User: How does an antibody grip a surface where flexible, charged lysines surround a patch of glycine, proline and tyrosine? That is the problem posed by this site on a PadR-family transcription regulator from Lactobacillales.

The target sequence is MKETQMLKGLLEGCVLALIQQGAGEIYGYELVQRLKASGFTTIVGGTIYPLLQKLEKNQLIKGEMRKSPEGPDRKYFTLTTLGEQSLADFQRQWREMEGKVNRLLGGNEA

The starting antibody Fv is VH: QVQLKQSGPGLVQPGGSLSITCTVSGFSVSGSASHWVRQSPGKGLEWLGVIYYDGFTFYNTPFTSRLSINKDNSKSQVFFKMNSLQSNDTAIYYCARPKSTTDLAIEYWGQGTLVTVSA VL: DIQMTQSPVILSVSPGERVSFSCRASQSVDDDLHWYQQRTNGSPRLLIKYATELLSGIPSRFSGSGSGTDFTLSINSVESEDIADYYCQQTDDDPFTFGAGTKLELK

Predicted starting complex, target first:
Amino acid sequence: MKETQMLKGLLEGCVLALIQQGAGEIYGYELVQRLKASGFTTIVGGTIYPLLQKLEKNQLIKGEMRKSPEGPDRKYFTLTTLGEQSLADFQRQWREMEGKVNRLLGGNEA
Amino acid sequence: QVQLKQSGPGLVQPGGSLSITCTVSGFSVSGSASHWVRQSPGKGLEWLGVIYYDGFTFYNTPFTSRLSINKDNSKSQVFFKMNSLQSNDTAIYYCARPKSTTDLAIEYWGQGTLVTVSA
Amino acid sequence: DIQMTQSPVILSVSPGERVSFSCRASQSVDDDLHWYQQRTNGSPRLLIKYATELLSGIPSRFSGSGSGTDFTLSINSVESEDIADYYCQQTDDDPFTFGAGTKLELK
């Protein structure tokens, strides 16, 4: 199974987490690079950029275009209140899922 | 009023290259993406690739080795180049873009450029 | 790649009839499904975005429904100006893909 197929159901939460960590200073290309640096080497911007547009349409994130005299114009992202709630829900759901999977893959019994 | 005006049409010999310029007018720079789509009798509408406001590009897999999309924001132009054309690349090529940065649906389409690859 | 299957290939109807266009995705695309009209010699024209959102300037006789894998475009009373090809497109996952189209013609 390819890494991107396994990540596809989790990708929204990962992106929301990176945007939160970015504190208003993260943009699309950097998100792709940070996902790759975290070991997701098959993540491509063709997947991330449409996801960012959908998150903004659904008001989970807010983008701000900043022009740059020294490089390309970039859109910087922050989480909205709904985005913060969605990330918290994802973190809770991930903890539950991790526990279930670990039990089946030979994890603890507690 | 938004307009996308494409250069063309083109006649290309097999193995040749295709270049199309799409000039965008009537819309303030808002960071929406520019897409390219072609239409042929054999394959219908086929998405080719995209360039985003920051210059990031993504190409449909069959075209990654021979397609290049670039832009010049100061001229409001997007450039499409495809190499190694064959007869099955005969199609109408469109530049196209969403209305806003939050839409994925393609509201604005160029007039199309008919490209014929001679046999 | 997500395959979009449109049916039927051709719809032949009389003016004033209700017509429906089917679009089926090979996997769920949520509501990331858009409908286009293309008249002879024209570029595609966006009618419906996100399965159900009618664009401003599109006649109210057009409507869209569905989610997931099964989508329908409807015209509740066909007019002669509606003679065109109709395409669905998904934008849920790259590469974006179109259906093969349904041709609407008048009897």
């Amino acid at each position: 199974m390819k890494e991107t197929q396994m990540l596809k159901g989790l990708l929204e939460g990962c992106v929301l987490a990176l945007i939160q960590q970015g504190a208003g200073e993260i943009y699309g290309y950097e998100l792709v690079q940070r996902l790759k640096a975290s070991g997701f080497t098959t993540i491509v911007g063709g997947t991330i950029y449409p996801l960012l547009q959908k998150l903004e349409k659904n008001q989970l994130i807010k983008g701000e275009m900043r022009k740059s005299p020294e490089g390309p114009d970039r859109k910087y992202f922050t989480l909205t209140t709904l985005g913060e709630q969605s990330l918290a829900d994802f973190q809770r759901q991930w903890r539950e899922m991790e526990g279930k999977v670990n039990r089946l893959l030979g994890g603890n019994e507690a | 009023q938004v307009q996308l005006k494409q250069s063309g049409p083109g006649l290309v010999q097999p193995g040749g290259s295709l270049s199309i310029t799409c000039t965008v007018s009537g819309f303030s720079v808002s960071g929406s993406a520019s897409h390219w789509v072609r239409q042929s009798p054999g394959k219908g509408l086929e998405w080719l690739g995209v360039i985003y406001y920051d210059g990031f590009t993504f190409y449909n897999t069959p075209f990654t080795s021979r397609l290049s999309i670039n832009k010049d924001n100061s001229k409001s132009q997007v450039f499409f180049k495809m190499n190694s054309l064959q007869s099955n690349d005969t199609a109408i090529y469109y530049c196209a873009r969403p209305k806003s940065t939050t839409d994925l649906a393609i509201e604005y389409w160029g007039q199309g450029t008919l490209v014929t690859v001679s046999a | 790649d997500i395959q979009m299957t449109q049916s039927p290939v051709i719809l032949s109807v009389s003016p004033g009839e209700r017509v429906s266009f089917s679009c089926r995705a090979s996997q769920s695309v949520d509501d990331d499904l858009h409908w286009y009209q293309q008249r002879t010699n024209g570029s595609p024209r966006l009618l419906i975005k996100y399965a159900t959102e009618l664009l401003s300037g599109i006649p109210s006789r057009f409507s869209g429904s569905g989610s997931g894998t099964d989508f329908t475009l409807s015209i509740n009373s066909v007019e002669s100006e509606d003679i065109a090809d109709y395409y669905c497109q998904q934008t849920d996952d790259d590469p974006f893909t179109f259906g093969a189209g349904t041709k609407l013609e008048l009897k």

Advisor: It has to fit against the uncharged patch and offer partners to any polar groups it takes out of water. All structures and outcomes here are computed predictions, and none comes from an assay. Numbering runs sequentially along each chain.

In the starting model, CDR-H2 of VH covers the target's Gly45, Gly46 and Tyr49, while CDR-H3 lies along the helix bearing Pro50, Gln53 and Lys54. VL meets target Lys54 and Lys57 and also reaches Gly46, Thr47 and Pro50. Each round is compared with the current lead, initially this design.

User: What does VL D93A do, in CDR-L3?

Advisor: The calculation shows no real change. Neither Asp93 nor alanine keeps a steady contact with the target, so removing the charge breaks no lasting interaction. The starting design remains the current lead.

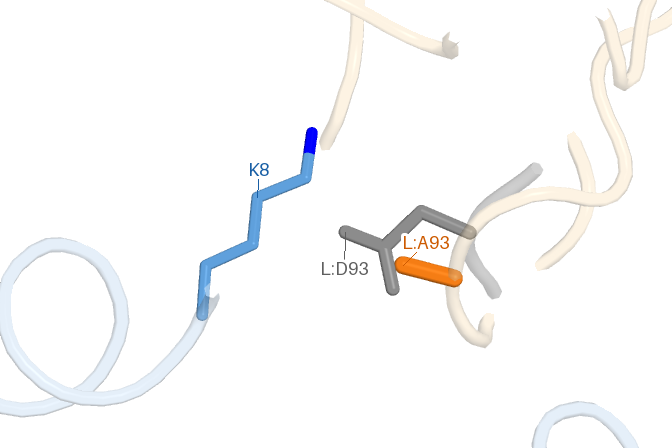
VL D93A near target Lys8, with the old side chain in gray, the new one in orange and target residues in blue. Only one of the repeated predictions is pictured each time, with dashes for its possible hydrogen bonds; some don't hold up in repeat predictions, and the text doesn't count them.

User: And VH Y52F, in CDR-H2?

Advisor: That brings a large predicted loss and is dropped. VH Tyr52 rests against target Tyr49, but with phenylalanine the complex cannot be placed with confidence. Only a hydroxyl is removed, which suggests that it matters, although the starting contacts show no hydrogen bond to explain why.

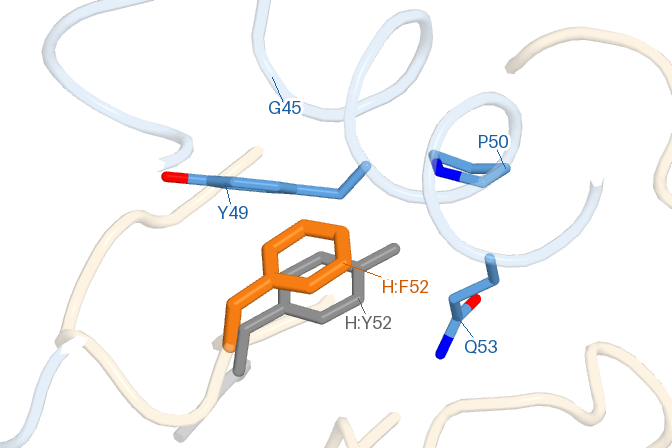
VH Y52F with target Gly45, Tyr49, Pro50 and Gln53.

User: How does VL Y50Q fare, in CDR-L2?

Advisor: It comes out about level. The VL Tyr50 ring lies against target Lys57, which glutamine only grazes, and a backbone hydrogen bond appears between VL Asp92 and target Lys54. The ring contact seems dispensable, but the swap offers no advantage and is not kept.

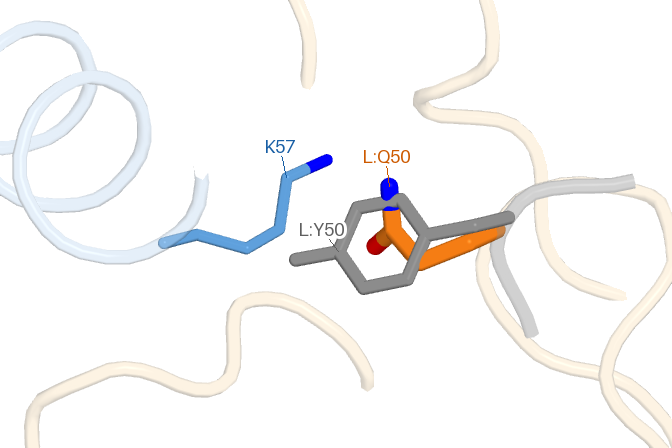
VL Y50Q with target Lys57.

User: What about VL D94N, in CDR-L3?

Advisor: This swap is favored by the calculation and becomes the current lead. Asp94 sits against target Gly46 and hydrogen-bonds to both the side chain and backbone of Thr47. Asparagine stays against Gly46 and bonds to that residue's backbone instead. The backbone hydrogen bond between VL Asp92 and target Lys54 also appears.

A neutral amide plausibly costs less to remove from water than a carboxylate, and it can donate hydrogen bonds as well as accept them. That may outweigh losing the bonds to Thr47.

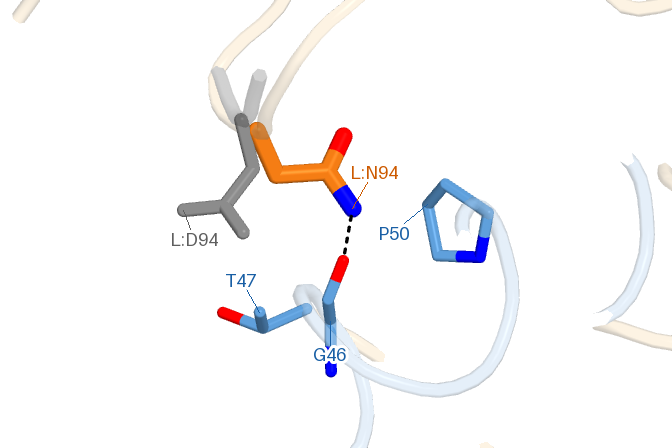
VL D94N with target Gly46, Thr47 and Pro50.

User: What happens with VH A33I, in CDR-H1?

Advisor: It gives a predicted gain, so the current lead now carries VL D94N + VH A33I. Ala33 has no steady target contact, and isoleucine only brushes target Gln53. Elsewhere, VH Ser30 gains a hydrogen bond to target Asp73 and VH Asp103 gains a backbone hydrogen bond to Gln53, while VH Thr102 loses contact with target Lys57.

With so little direct contact, the benefit may be indirect: the larger, branched side chain could brace the neighboring loops in a better position.

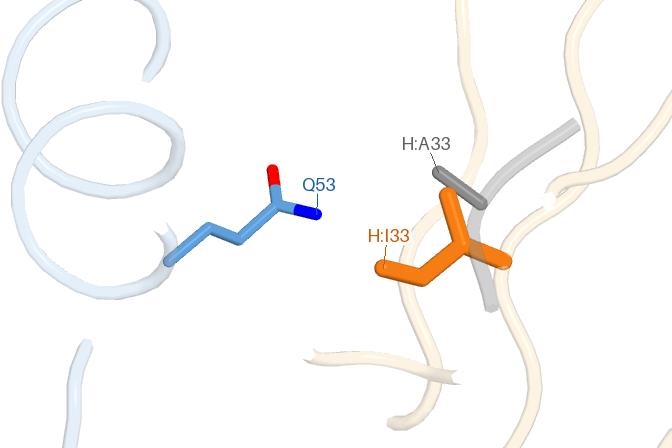
VH A33I with target Gln53.

User: What is the outcome for VH Y52V?

Advisor: It is strongly disfavored by the calculation. Valine still touches target Tyr49, and its neighbors pick up contacts: VH Tyr53 with Tyr49, VH Asp54 with target Arg74, and VH Phe56 with target Tyr29. VL Asp92 loses its backbone bond to target Lys54. The interface seems to rearrange around the smaller side chain without replacing what tyrosine provides, so Tyr52 stays.

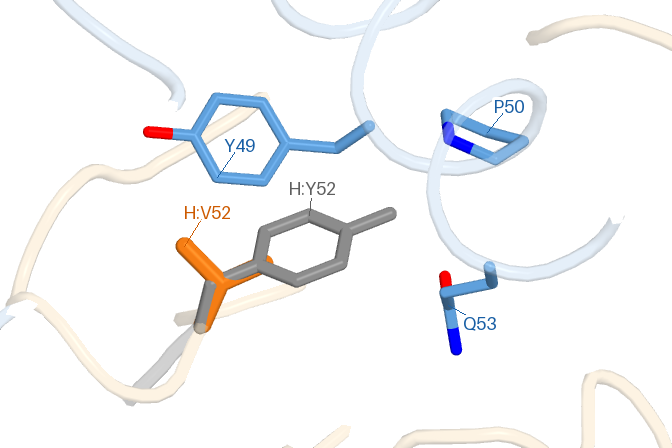
VH Y52V with target Tyr49, Pro50 and Gln53.

User: How about VL D93N?

Advisor: The prediction is essentially unchanged, and the current lead stands. Asparagine, like aspartate, finds no steady partner on the target. The swap that helps at VL position 94 does nothing one residue away, probably because this side chain is outside the working interface.

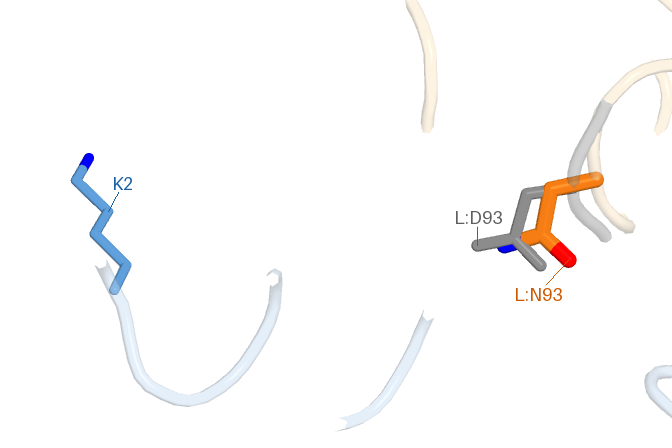
VL D93N near target Lys2.

User: What does VL D32G do, in CDR-L1?

Advisor: There is neither a predicted gain nor a loss, so it is not adopted. Asp32 lies against target Lys54 and forms a salt bridge with it, and glycine gives up both interactions. Meanwhile, VL Asp31 forms a salt bridge with target Lys57. The new pair may compensate, or the original may be worth little, as is common for charges exposed to water.

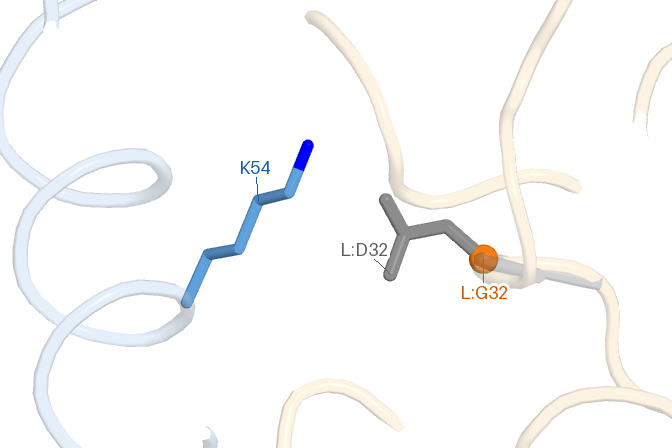
VL D32G with target Lys54.

User: And VH Y52H?

Advisor: The result is a predicted loss, leaving the current lead in place. Histidine keeps the contact with target Tyr49, so the contacts alone do not explain it. Its ring is aromatic and polar, but it is smaller and may be unable to put a polar group where tyrosine does.

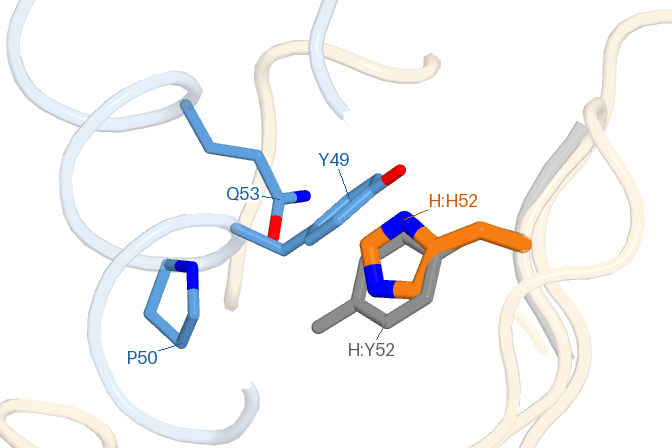
VH Y52H with target Tyr49, Pro50 and Gln53.

User: What comes of VL D92W, in CDR-L3?

Advisor: The calculation rates it about the same, and it is not kept. In the current lead, Asp92 forms salt bridges with target Lys8 and Lys54, along with its backbone bond to Lys54. Tryptophan instead leans against Lys8 and makes a backbone hydrogen bond with it, while VL Asp31 pairs with Lys54. Lysine has a hydrocarbon stem as well as a charged tip, so a ring can be a reasonable neighbor.

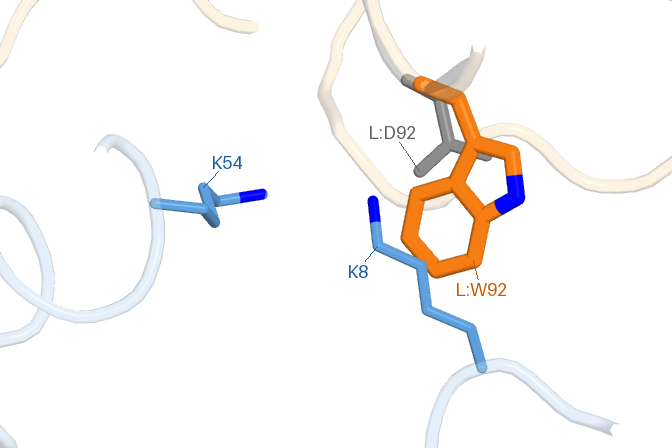
VL D92W with target Lys8 and Lys54.

User: And VL D92Y?

Advisor: This makes no appreciable difference to the prediction, so Asp92 stays. Tyrosine gives up the aspartate's salt bridges and backbone bond and simply rests against target Lys8. VL Asp31 again pairs with target Lys54, suggesting that this flexible lysine can take different partners.

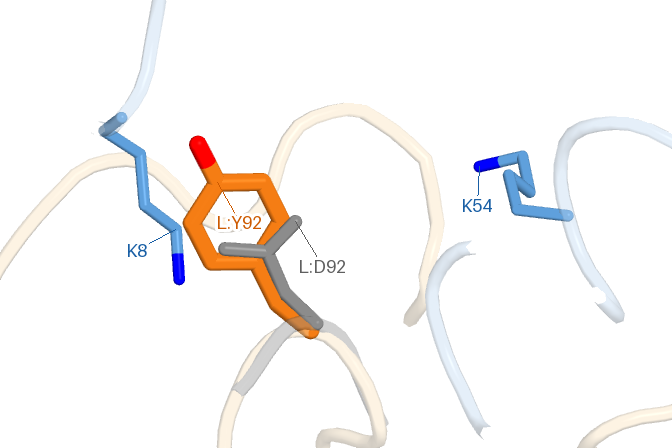
VL D92Y with target Lys8 and Lys54.

User: How does VL F96M do, in CDR-L3?

Advisor: It roughly ties with the current lead and is set aside. Phe96 sits against target Pro50, whereas methionine has no steady target contact, and VH Phe58 gains one with target Val44. Aromatic rings often suit proline, but this pairing appears either modest in value or offset by the new contact.

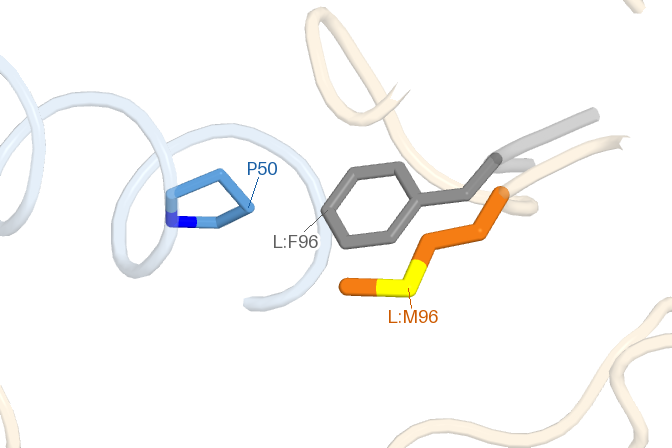
VL F96M with target Pro50.

User: What about VH F56Y, in CDR-H2?

Advisor: The swap is neither favored nor disfavored, and it is not carried forward. Tyrosine keeps the phenylalanine's contacts with target Gly45 and Tyr49, reaches target Tyr29, and hydrogen-bonds to the Gly45 backbone. That bond may only repay the cost of taking the hydroxyl out of water.

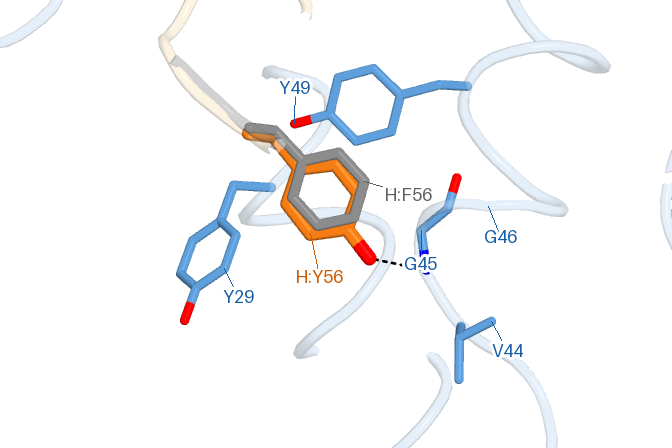
VH F56Y with target Tyr29, Val44, Gly45, Gly46 and Tyr49.

User: What happens with VH D54F, in the same loop?

Advisor: A large predicted loss rules it out. Asp54 touches target Tyr49 and hydrogen-bonds to it. Phenylalanine contacts Tyr49 and target Pro72 but cannot make that bond. Elsewhere, VH Tyr52 gains packing and a hydrogen bond with target Gln53, and VH Phe56 reaches target Gly46. However, VH Ser30 loses its bond to target Asp73, and VH Leu104 leaves target Pro50.

The likely reading is that a small hydrogen-bond acceptor suits this spot, while a bulky ring shifts the fit. This swap cannot separate the effects of size and polarity.

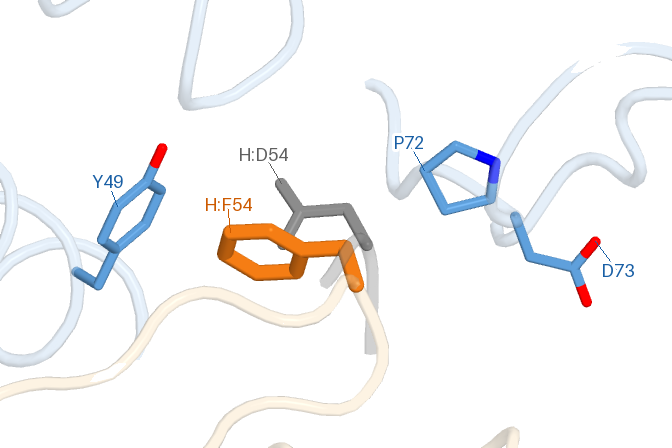
VH D54F with target Tyr49, Pro72 and Asp73.

User: How does VH Y52M fare?

Advisor: The calculation disfavors it, and tyrosine is retained. Methionine keeps the contact with target Tyr49 and adds one with Gln53. VH Tyr53 also reaches Tyr49, and VL Asp31 pairs with target Lys57. But VH Asp103 loses its backbone bond to Gln53, and VH Leu104 comes off target Pro50.

Since phenylalanine, valine and histidine also lose here, the position seems to need tyrosine's combination of ring shape and polar tip.

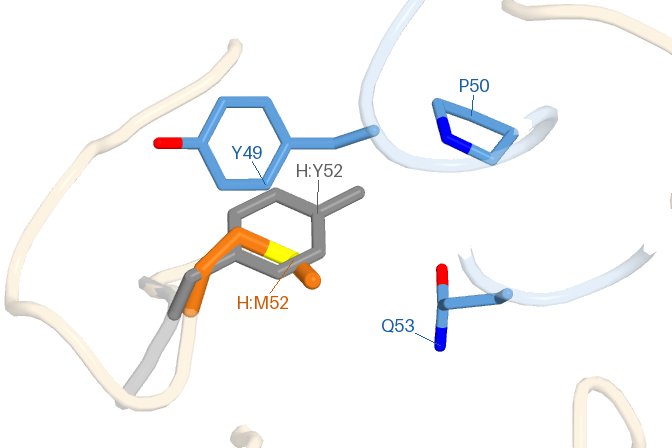
VH Y52M with target Tyr49, Pro50 and Gln53.

User: And VL D92M?

Advisor: The predicted result holds about steady, and the current lead is unchanged. Methionine only skims target Lys8, giving up the aspartate's salt bridges and backbone bond, and VH Leu104 loses contact with target Lys54. No replacement salt bridge appears, so the tolerance at this position probably does not depend on VL Asp31 stepping in.

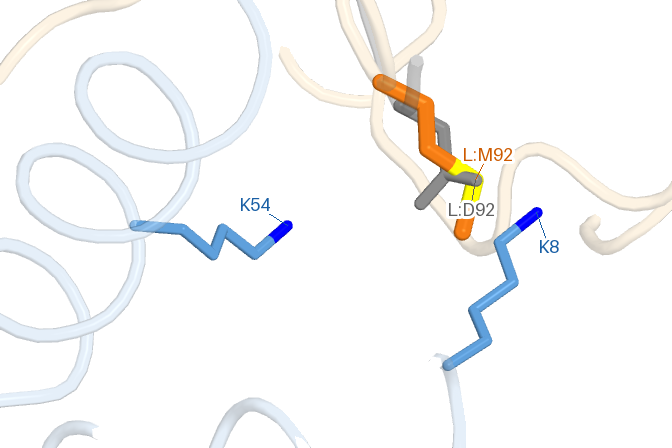
VL D92M with target Lys8 and Lys54.

User: Which design is best overall?

Advisor: The best is VL D94N + VH A33I, a large predicted gain over the start, with a confidently modelled interface.

Its sequence is VH: QVQLKQSGPGLVQPGGSLSITCTVSGFSVSGSISHWVRQSPGKGLEWLGVIYYDGFTFYNTPFTSRLSINKDNSKSQVFFKMNSLQSNDTAIYYCARPKSTTDLAIEYWGQGTLVTVSA VL: DIQMTQSPVILSVSPGERVSFSCRASQSVDDDLHWYQQRTNGSPRLLIKYATELLSGIPSRFSGSGSGTDFTLSINSVESEDIADYYCQQTDDNPFTFGAGTKLELK

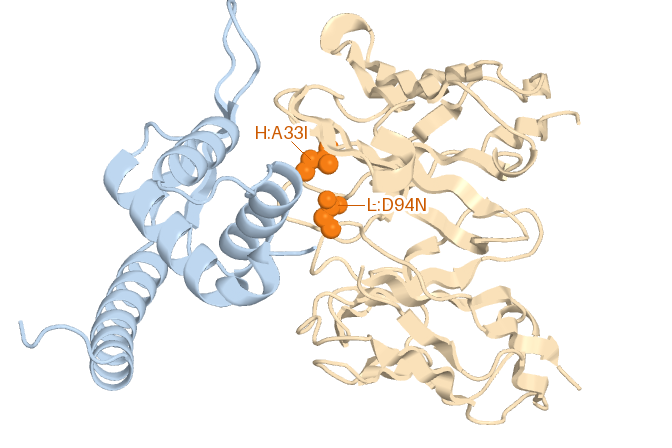
The whole final complex, with the target in pale blue, the binder in pale orange, and the side chains changed by VL D94N + VH A33I as orange spheres.

User: So what does this target want from a binder?

Advisor: The predictions favor a precise fit around target Tyr49, with tyrosine at VH 52 and the small, hydrogen-bonding aspartate at VH 54. Either phenylalanine or tyrosine serves at VH 56. They also favor isoleucine over alanine at VH 33, perhaps as loop support, and neutral asparagine over aspartate at VL 94. That asparagine still lies against target Gly46 in the final model, though its hydrogen bond does not persist.

CDR-H3 contributes backbone hydrogen bonds to target Gln53 and sets VH Leu104 against Pro50, Gln53 and Lys54, but no swap tests these directly. VL positions 32, 50, 92, 93 and 96 tolerate the individual swaps tried, so no single VL salt bridge to the target's lysines looks essential.

The predictions argue against replacing VH Tyr52, even conservatively, and against putting a bulky hydrophobic ring at VH 54, whatever new contacts those swaps create.